Shaping a nanobody against a cyanobacterial DUF732 protein

A surface that mixes hydrocarbon, charge and exposed backbone asks two things of a partner: it must cover the nonpolar groups, and it must replace the water that it strips from the polar ones. The site considered here, on a DUF732 domain-containing protein from Cyanophyceae, is such a surface, built from a helical face and neighboring loops.

Target sequence: MRRYLLALSFAGCLAIAVPPQVHSQSNVLDPVRPKNSPLAKSMCDQFRKLNAQGISAKSQASISSLASSQGLSYIDADVRTTYVIAIHCSTVF

Starting nanobody (VHH) sequence: QLQLVESGGGLVQAGGSMRLSCAASRNIGSYLMGWHRQAPGKQRELVAKIFGGVTDYADSVKGRFTISRDNTKNTVYLQMNSLKVEDTAVYYCAALGFGAHHPYWGQGTQVTVSS

The predicted pose of the binder on its target:
């Protein structure tokens, strides 16, 4: 009498957790997404200093400086700046 | 081109309430929206801002003012309670978009708080 071993193939429902499809800008925002982001706090302090000098945080000069210092394209620096102003910075608009 | 039109200003007694409206010419869901004010002889100051359900307020108005929006009407509101004479100013609606170097501004509405 032959005993058959049934191999249990788990065709498991592996729900592959596909991360949300995010624009290429997800790497741009991830460093500043947390509420207590040190980068966002540093950027807000910089923006307040610029405003005290009469310079907009959204000025071309400000965005270009951030692009250089943070290793971002101009567009990505603008996206990060706008998000930080909107979400993190009290008294900055 | 985004256009902003404020309404709802006027004369109110101290301790009273008033609601300002800001009607936008298009969808505002992707804009940082704000209310600013400028009192006589003073610089324009941010009062309140809203983006994606996150709000923030100037310390001088916390607990008294509430910013809100109605996306179906493309409208932002400022509910002002417990008004003080010091709240007397022209109130401006502003919108800041990604890619913009400057906010869009409304024409302003006068709020006068009498004692």
């Amino acid at each position: 009498m032959r005993r058959y071993l049934l191999a249990l193939s788990f065709a498991g429902c592996l729900a592959i957790a596909v991360p949300p499809q995010v624009h290429s800008q997800s790497n741009v925002l991830d460093p500043v997404r947390p509420k207590n982001s040190p980068l966002a706090k540093s950027m807000c302090d910089q923006f307040r200093k610029l405003n005290a000098q009469g310079i907009s945080a959204k000025s071309q000069a400000s965005i270009s400086s951030l692009a250089s210092s943070q290793g971002l394209s101009y567009i990505d620096a603008d996206v990060r700046t706008t998000y930080v102003i909107a979400i993190h910075c009290s008294t900055v608009f | 081109q985004l256009q902003l039109v404020e309404s709802g200003g006027g004369l109110v007694q101290a301790g009273g309430s008033m609601r300002l409206s800001c009607a936008a010419s298009r969808n505002i869901g992707s804009y940082l929206m704000g209310w600013h004010r400028q009192a006589p002889g003073k610089q324009r100051e941010l009062v309140a801002k809203i983006f994606g359900g996150v709000t923030d307020y100037a310390d001088s108005v916390k607990g008294r003012f509430t910013i809100s929006r109605d996306n179906t009407k493309n409208t932002v509101y400022l509910q002002m309670n417990s008004l003080k004479v010091e709240d007397t100013a022209v109130y401006y609606c502003a919108a800041l978009g990604f890619g913009a170097h400057h906010p869009y501004w409304g024409q302003g509405t006068q709020v006068t708080v009498s004692s």

All structures and outcomes are computed rather than measured, with each effect inferred by comparing predicted interfaces. Residues are numbered sequentially along each chain, not by an antibody scheme, and every mutation is in the binder.

At the outset, binder residues Leu32, His36, Leu46, Lys49, Ala94, Leu96 and Pro103 gather around the target's terminal Phe93. Binder Lys49 also forms hydrogen bonds to the backbone of target Ile85, Cys89 and Val92. The binder's CDR3 loop reaches target Lys58 and runs along the helical stretch from target Tyr74 to Thr82.

1. For Gly34Ile, in CDR1, the predicted verdict is strongly detrimental. The glycine only grazes target Phe93, and with isoleucine in its place the complex can no longer be modelled with confidence. A branched side chain probably takes space that the target's ring needs, although there is no reliable structure to confirm this. Glycine stays.

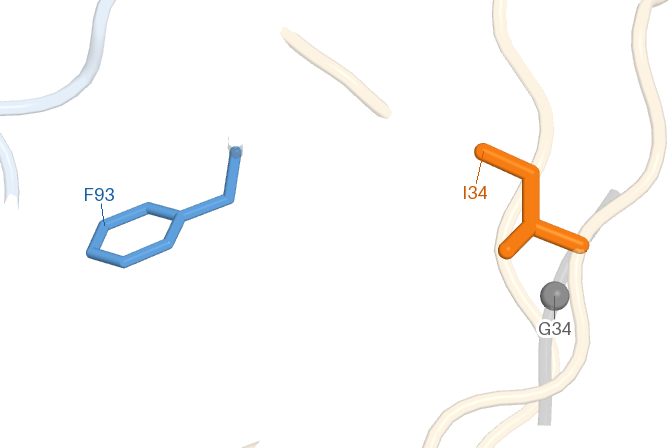
Gly34Ile beside target Phe93, with the old residue in gray, the new side chain in orange and the target in blue. In every panel, a dashed line is a polar contact in that particular model; a bond that most other predictions lack is treated as absent in the text.

2. Leu96Val, in CDR3, seems to diminish the predicted affinity. Like leucine, valine rests against target Lys58 and Phe93, but binder His101 loses its hydrogen bond to the backbone of target Lys58. Valine branches at the β-carbon, next to the main chain, and this shape may disturb the surrounding loop. Leucine is retained.

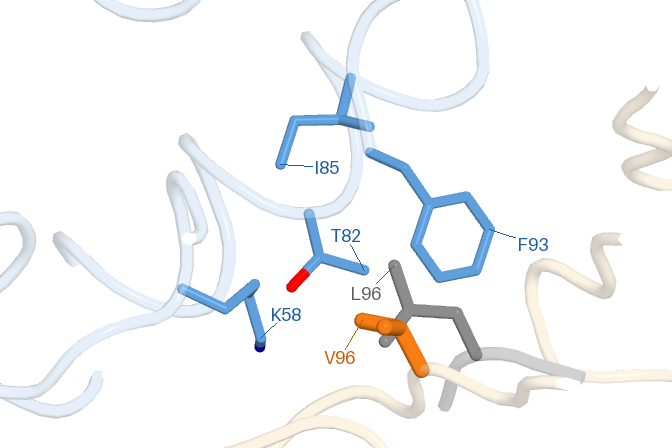
Leu96Val among target Lys58, Thr82, Ile85 and Phe93.

3. Against the target, the Ala100Gln variant is predicted to perform better than the best design so far, which is still the starting sequence. Both residues at this CDR3 position use their backbone to hydrogen-bond to target Lys58, and the new amide finds no steady partner, so the contacts do not explain the gain. Gln100 is carried forward.

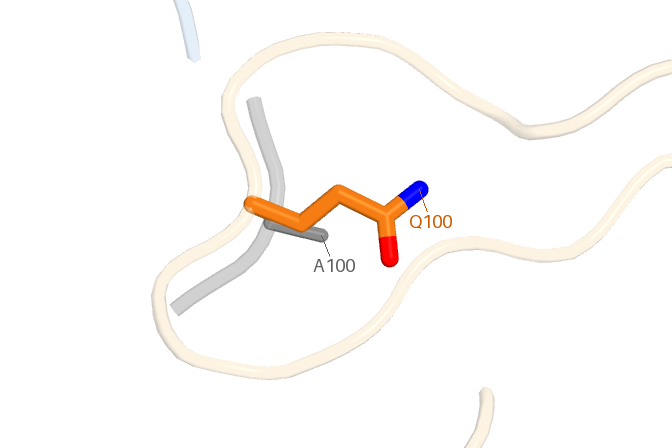
Ala100Gln, with no target residue close enough to be drawn.

4. With Val54Leu introduced in CDR2, the computed affinity for the target falls sharply. Either side chain lies against target Ile87, and the backbone of binder His101 even gains a hydrogen bond to target Ser56. No lost contact accounts for the result, though a change so far from the mutation suggests that the longer side chain alters how the binder sits. Valine is kept.

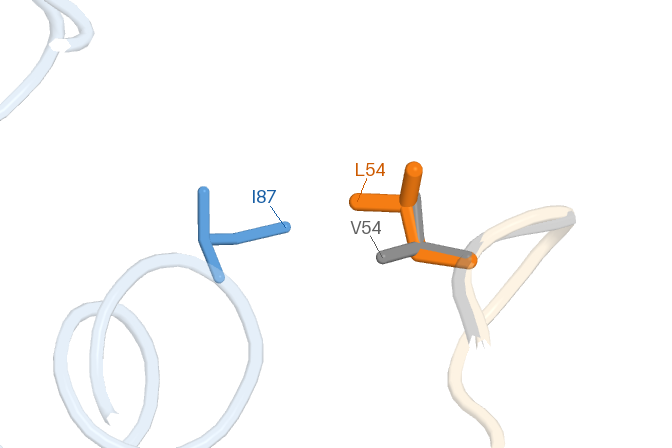
Val54Leu near target Ile87, with the old binder laid onto the new pose.

5. The His101Tyr mutation in CDR3 is computed to be detrimental. In the best design so far, the histidine touches target Gln60 and Tyr74 and forms hydrogen bonds to that tyrosine and to the backbone of target Lys58. The new residue keeps only the packing against target Tyr74, perhaps because the longer phenolic side chain fits poorly here. The mutation is set aside.

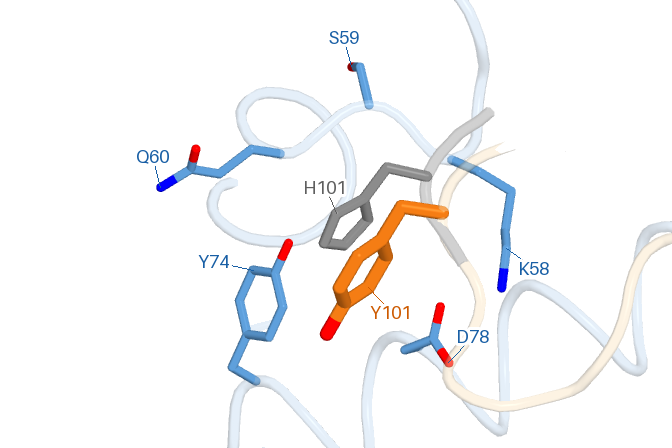
His101Tyr with target Lys58, Ser59, Gln60, Tyr74 and Asp78.

6. Gly99His appears to diminish the modelled affinity greatly. The backbone of this CDR3 glycine hydrogen-bonds to target Asp78, whereas histidine lacks that bond and merely brushes target Lys58 and Asp78. A new contact between binder Phe98 and target Tyr83 does not compensate. Having no side chain probably lets the main chain approach the target closely, and glycine remains.

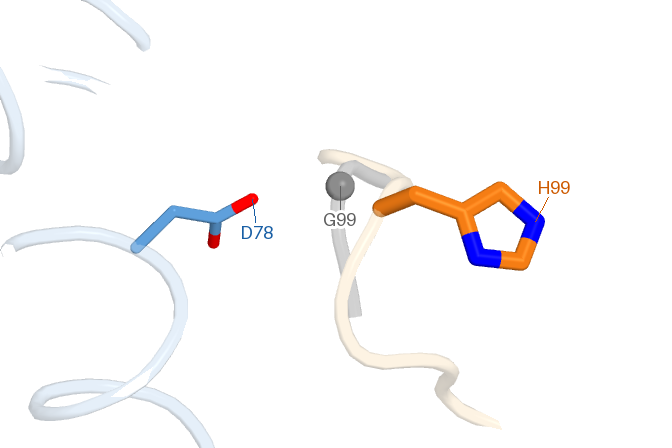
Gly99His next to target Asp78.

7. The Phe98Ser variant is expected to perform far worse than the best design so far. The phenyl ring in CDR3 covers Val79 and Thr82 on the target helix, while serine makes only glancing contact with these and with target Lys58 and Asp78. Binder Asp56 also loses a hydrogen bond to the backbone of target Thr91. A small polar group presumably cannot replace the nonpolar surface that the ring buries, and phenylalanine stays.

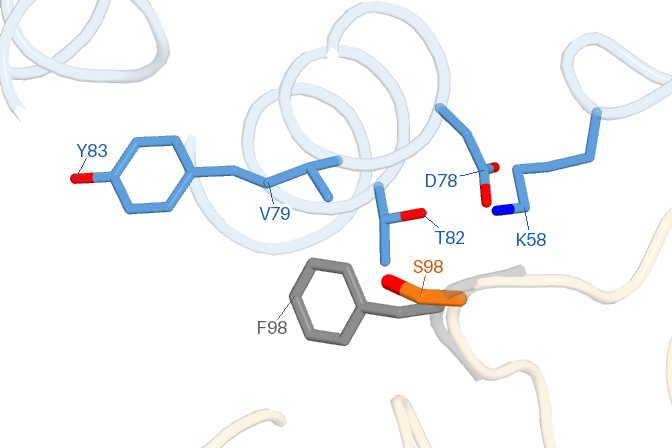
Phe98Ser with target Lys58, Asp78, Val79, Thr82 and Tyr83.

8. With His101Pro in place, the predicted affinity rises. Proline gives up the histidine's hydrogen bonds to target Lys58 and Tyr74, along with its packing against target Gln60 and Tyr74, and only skims the lysine. Elsewhere, binder Phe98 gains contact with target Tyr83. Proline restricts backbone rotation and may favor a loop shape that suits the site. The lost bonds may also be worth little, since water competes for exposed polar groups. Pro101 joins Gln100 in the best design so far.

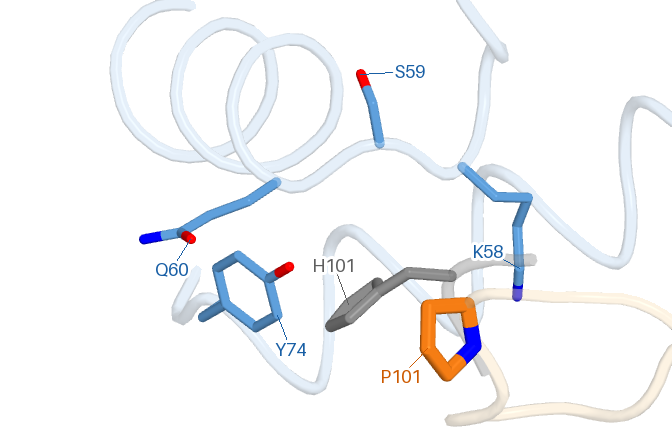
His101Pro with target Lys58, Ser59, Gln60 and Tyr74.

9. For Leu96Ile, the computed verdict is detrimental. Isoleucine preserves the contacts with target Lys58 and Phe93, while binder Leu32 newly meets target Ile85 and binder Pro103 meets target Ser56, so the contacts alone offer no explanation. Isoleucine has the size of leucine but the β-branch of valine, which points to branching as the likely common fault. Leucine is again retained.

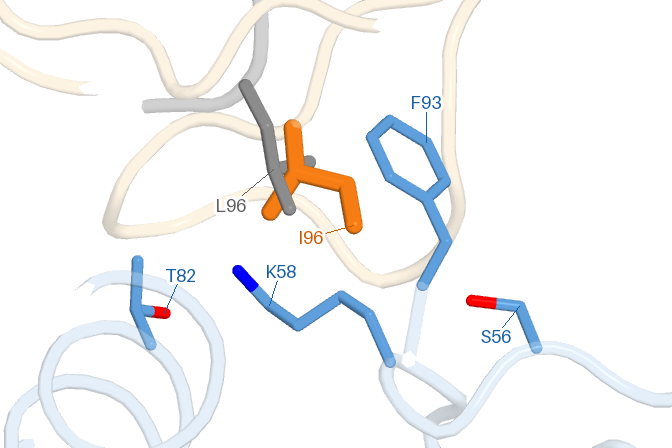
Leu96Ile among target Ser56, Lys58, Thr82 and Phe93.

10. His102Gly and Pro103Thr, made together in CDR3, seem to enhance the predicted affinity. The histidine has no persistent contact with the target, but glycine forms a main-chain hydrogen bond with the backbone of target Lys58. Threonine trades the proline's packing against target Phe93 for light touches on target Ser56, Lys58 and Phe93. Binder Leu32 and Leu96 now both reach target Ile85, and the backbone of binder Gln100 adds a hydrogen bond to target Asp78. The loop may be settling more closely into the site, although this step cannot divide the credit between the mutations. Both are carried forward.

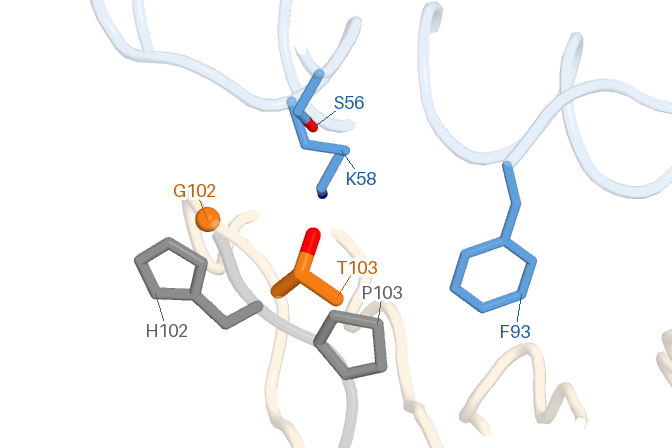
His102Gly and Pro103Thr with target Ser56, Lys58 and Phe93.

11. Against the target, the Gly97Ala variant is predicted to perform about on par with the best design so far. The backbone hydrogen bond from this CDR3 position to target Lys58 survives, and binder Leu46 picks up a contact with target Val92. There seems to be room for a methyl group but no clear reward for it, so glycine stays.

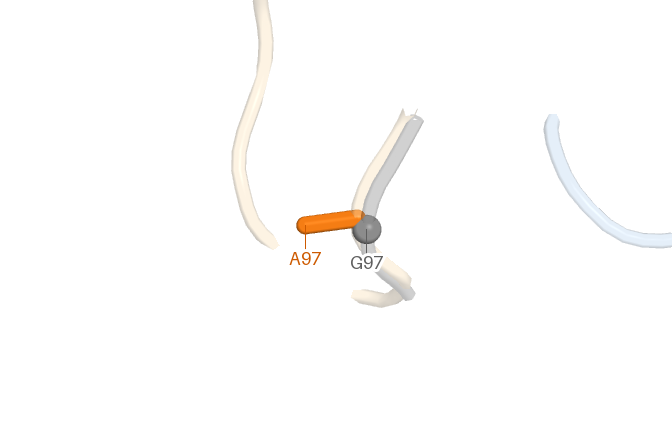
Gly97Ala, with no target residue near enough to appear.

12. With Pro101Tyr introduced, the modelled affinity falls steeply. In the current loop the proline lies against target Tyr74, whereas the new tyrosine only grazes target Gln21. Binder Gln100 loses its backbone hydrogen bonds to target Lys58 and Asp78, and binder Leu96 parts from target Ile85, although binder Val54 gains contact with target Ile87. As in step 5, tyrosine appears ill suited to this position, and here it seems to dislodge the loop. Proline is kept.

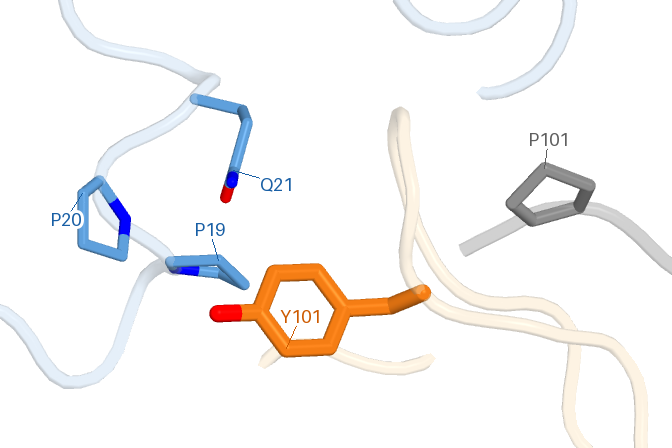
Pro101Tyr near target Pro19, Pro20 and Gln21, with the old binder laid onto the new pose.

13. Thr103Trp is predicted to be strongly detrimental. Where threonine scarcely reaches target Phe93, the indole presses against it, but binder Leu32, His36 and Leu46 all lose contact with that ring. A new hydrogen bond from binder Asp56 to target Ser90 does not offset the loss. The likely reading is that one bulky residue displaces the ring from a pocket formed by several. Threonine remains.

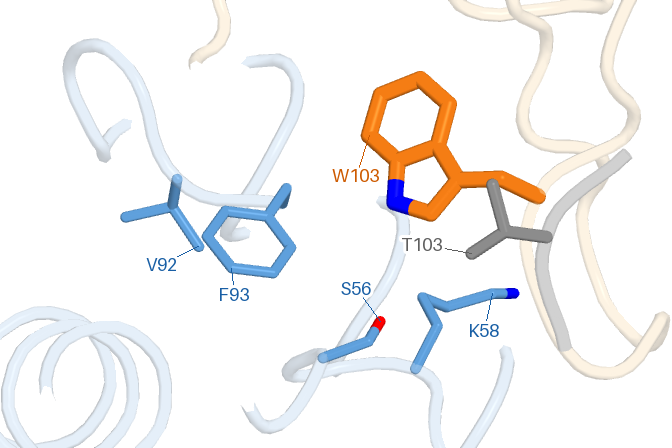
Thr103Trp with target Ser56, Lys58, Val92 and Phe93.

14. Phe98Gly seems to diminish the computed affinity. The ring now rests on target Thr82 and Tyr83, and glycine leaves only marginal contact with target Asp78, Val79 and Thr82. Farther along the loop, binder Pro101 leaves target Tyr74, and binder Gly102 loses its main-chain bond to target Lys58. The ring may therefore steady its neighbors as well as cover the helix, and it is retained.

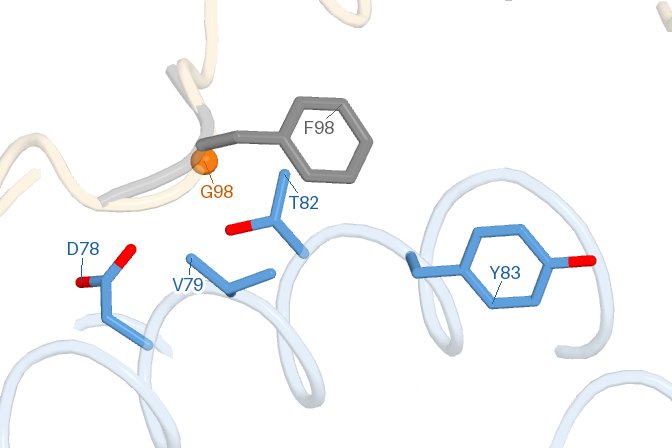
Phe98Gly with target Asp78, Val79 and Thr82.

15. For Leu32Val, in CDR1, the predicted verdict is largely inconsequential. Leucine touches target Ile85, Ala86 and Phe93, of which valine keeps only the alanine, while binder Leu46 gains contact with target Val92. The other residues around the target's ring may make up for the shorter side chain. With no clear gain, leucine stays.

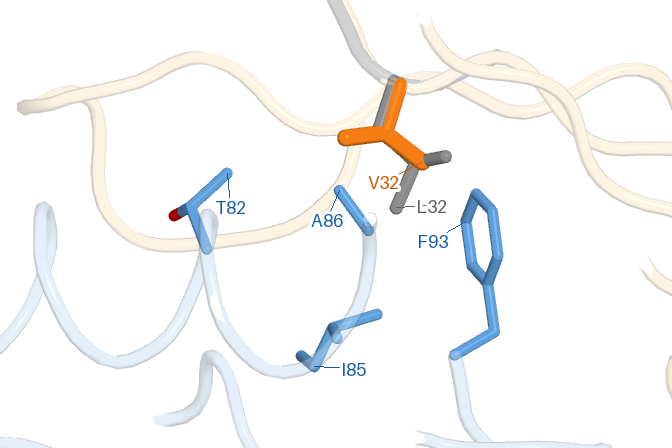
Leu32Val among target Thr82, Ile85, Ala86 and Phe93.

16. Against the target, the Phe98His variant is expected to perform far worse than the best design so far. Histidine keeps the contact with target Thr82 but not with Tyr83. Binder Phe51 and Pro101 separate from target Ile87 and Tyr74, respectively, and binder Gln100 loses its backbone bond to target Asp78. Aromatic character alone seems insufficient, probably because imidazole is smaller and more polar than phenyl. Phenylalanine is kept.

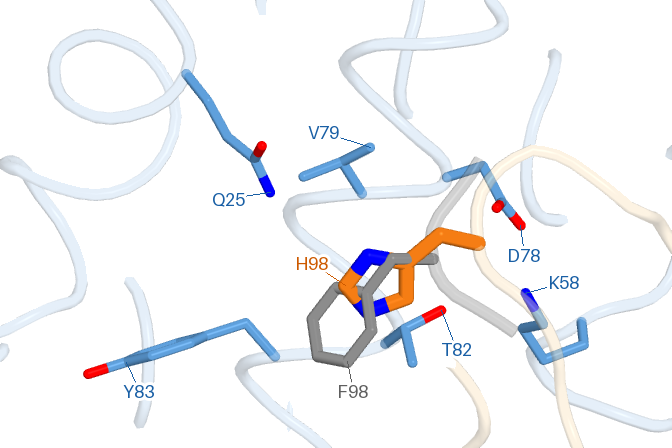
Phe98His with target Gln25, Lys58, Asp78, Val79, Thr82 and Tyr83.

The best design overall is the one reached in step 10, which carries Ala100Gln, His101Pro, His102Gly and Pro103Thr. It is predicted to bind far better than the starting nanobody, and its interface is modelled with confidence.

Final sequence: QLQLVESGGGLVQAGGSMRLSCAASRNIGSYLMGWHRQAPGKQRELVAKIFGGVTDYADSVKGRFTISRDNTKNTVYLQMNSLKVEDTAVYYCAALGFGQPGTYWGQGTQVTVSS

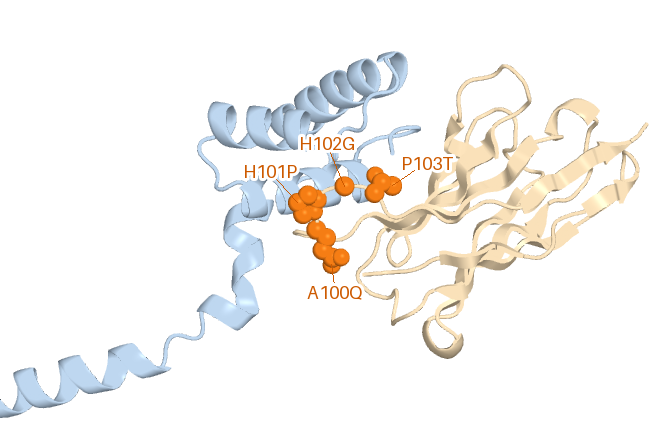
The whole final complex, with the target in pale blue, the binder in pale orange and the side chains that differ from the start as orange spheres.

The predictions favor, first, an uncrowded pocket for target Phe93, lined by binder Leu32, His36, Leu46, Lys49, Ala94 and Leu96. In the binder, position 96 prefers leucine to either β-branched alternative, whereas position 32 tolerates valine. Isoleucine in place of Gly34 and tryptophan at 103 are best avoided. Beside the pocket, binder Lys49 and Asp56 hydrogen-bond to the backbone of the target's C-terminal segment, and binder Phe51 covers target Ala86 and Ile87, although no mutation tests these contacts. Nearby, binder position 54 strongly favors valine over leucine.

They favor, second, a CDR3 that meets target Lys58 and Asp78 with its backbone, through binder residues 97, 99, 100 and 102. This loop does best with a large nonpolar ring at 98 against the target helix, glycine at 99, glutamine rather than alanine at 100, proline at 101, and glycine paired with threonine at 102 and 103. Small or polar residues at 98, histidine at 99 and tyrosine at 101 all lower the predicted affinity. In these models, the site rewards side chains that let the main chain lie close to the target while Phe98 of the binder and Phe93 of the target stay well packed.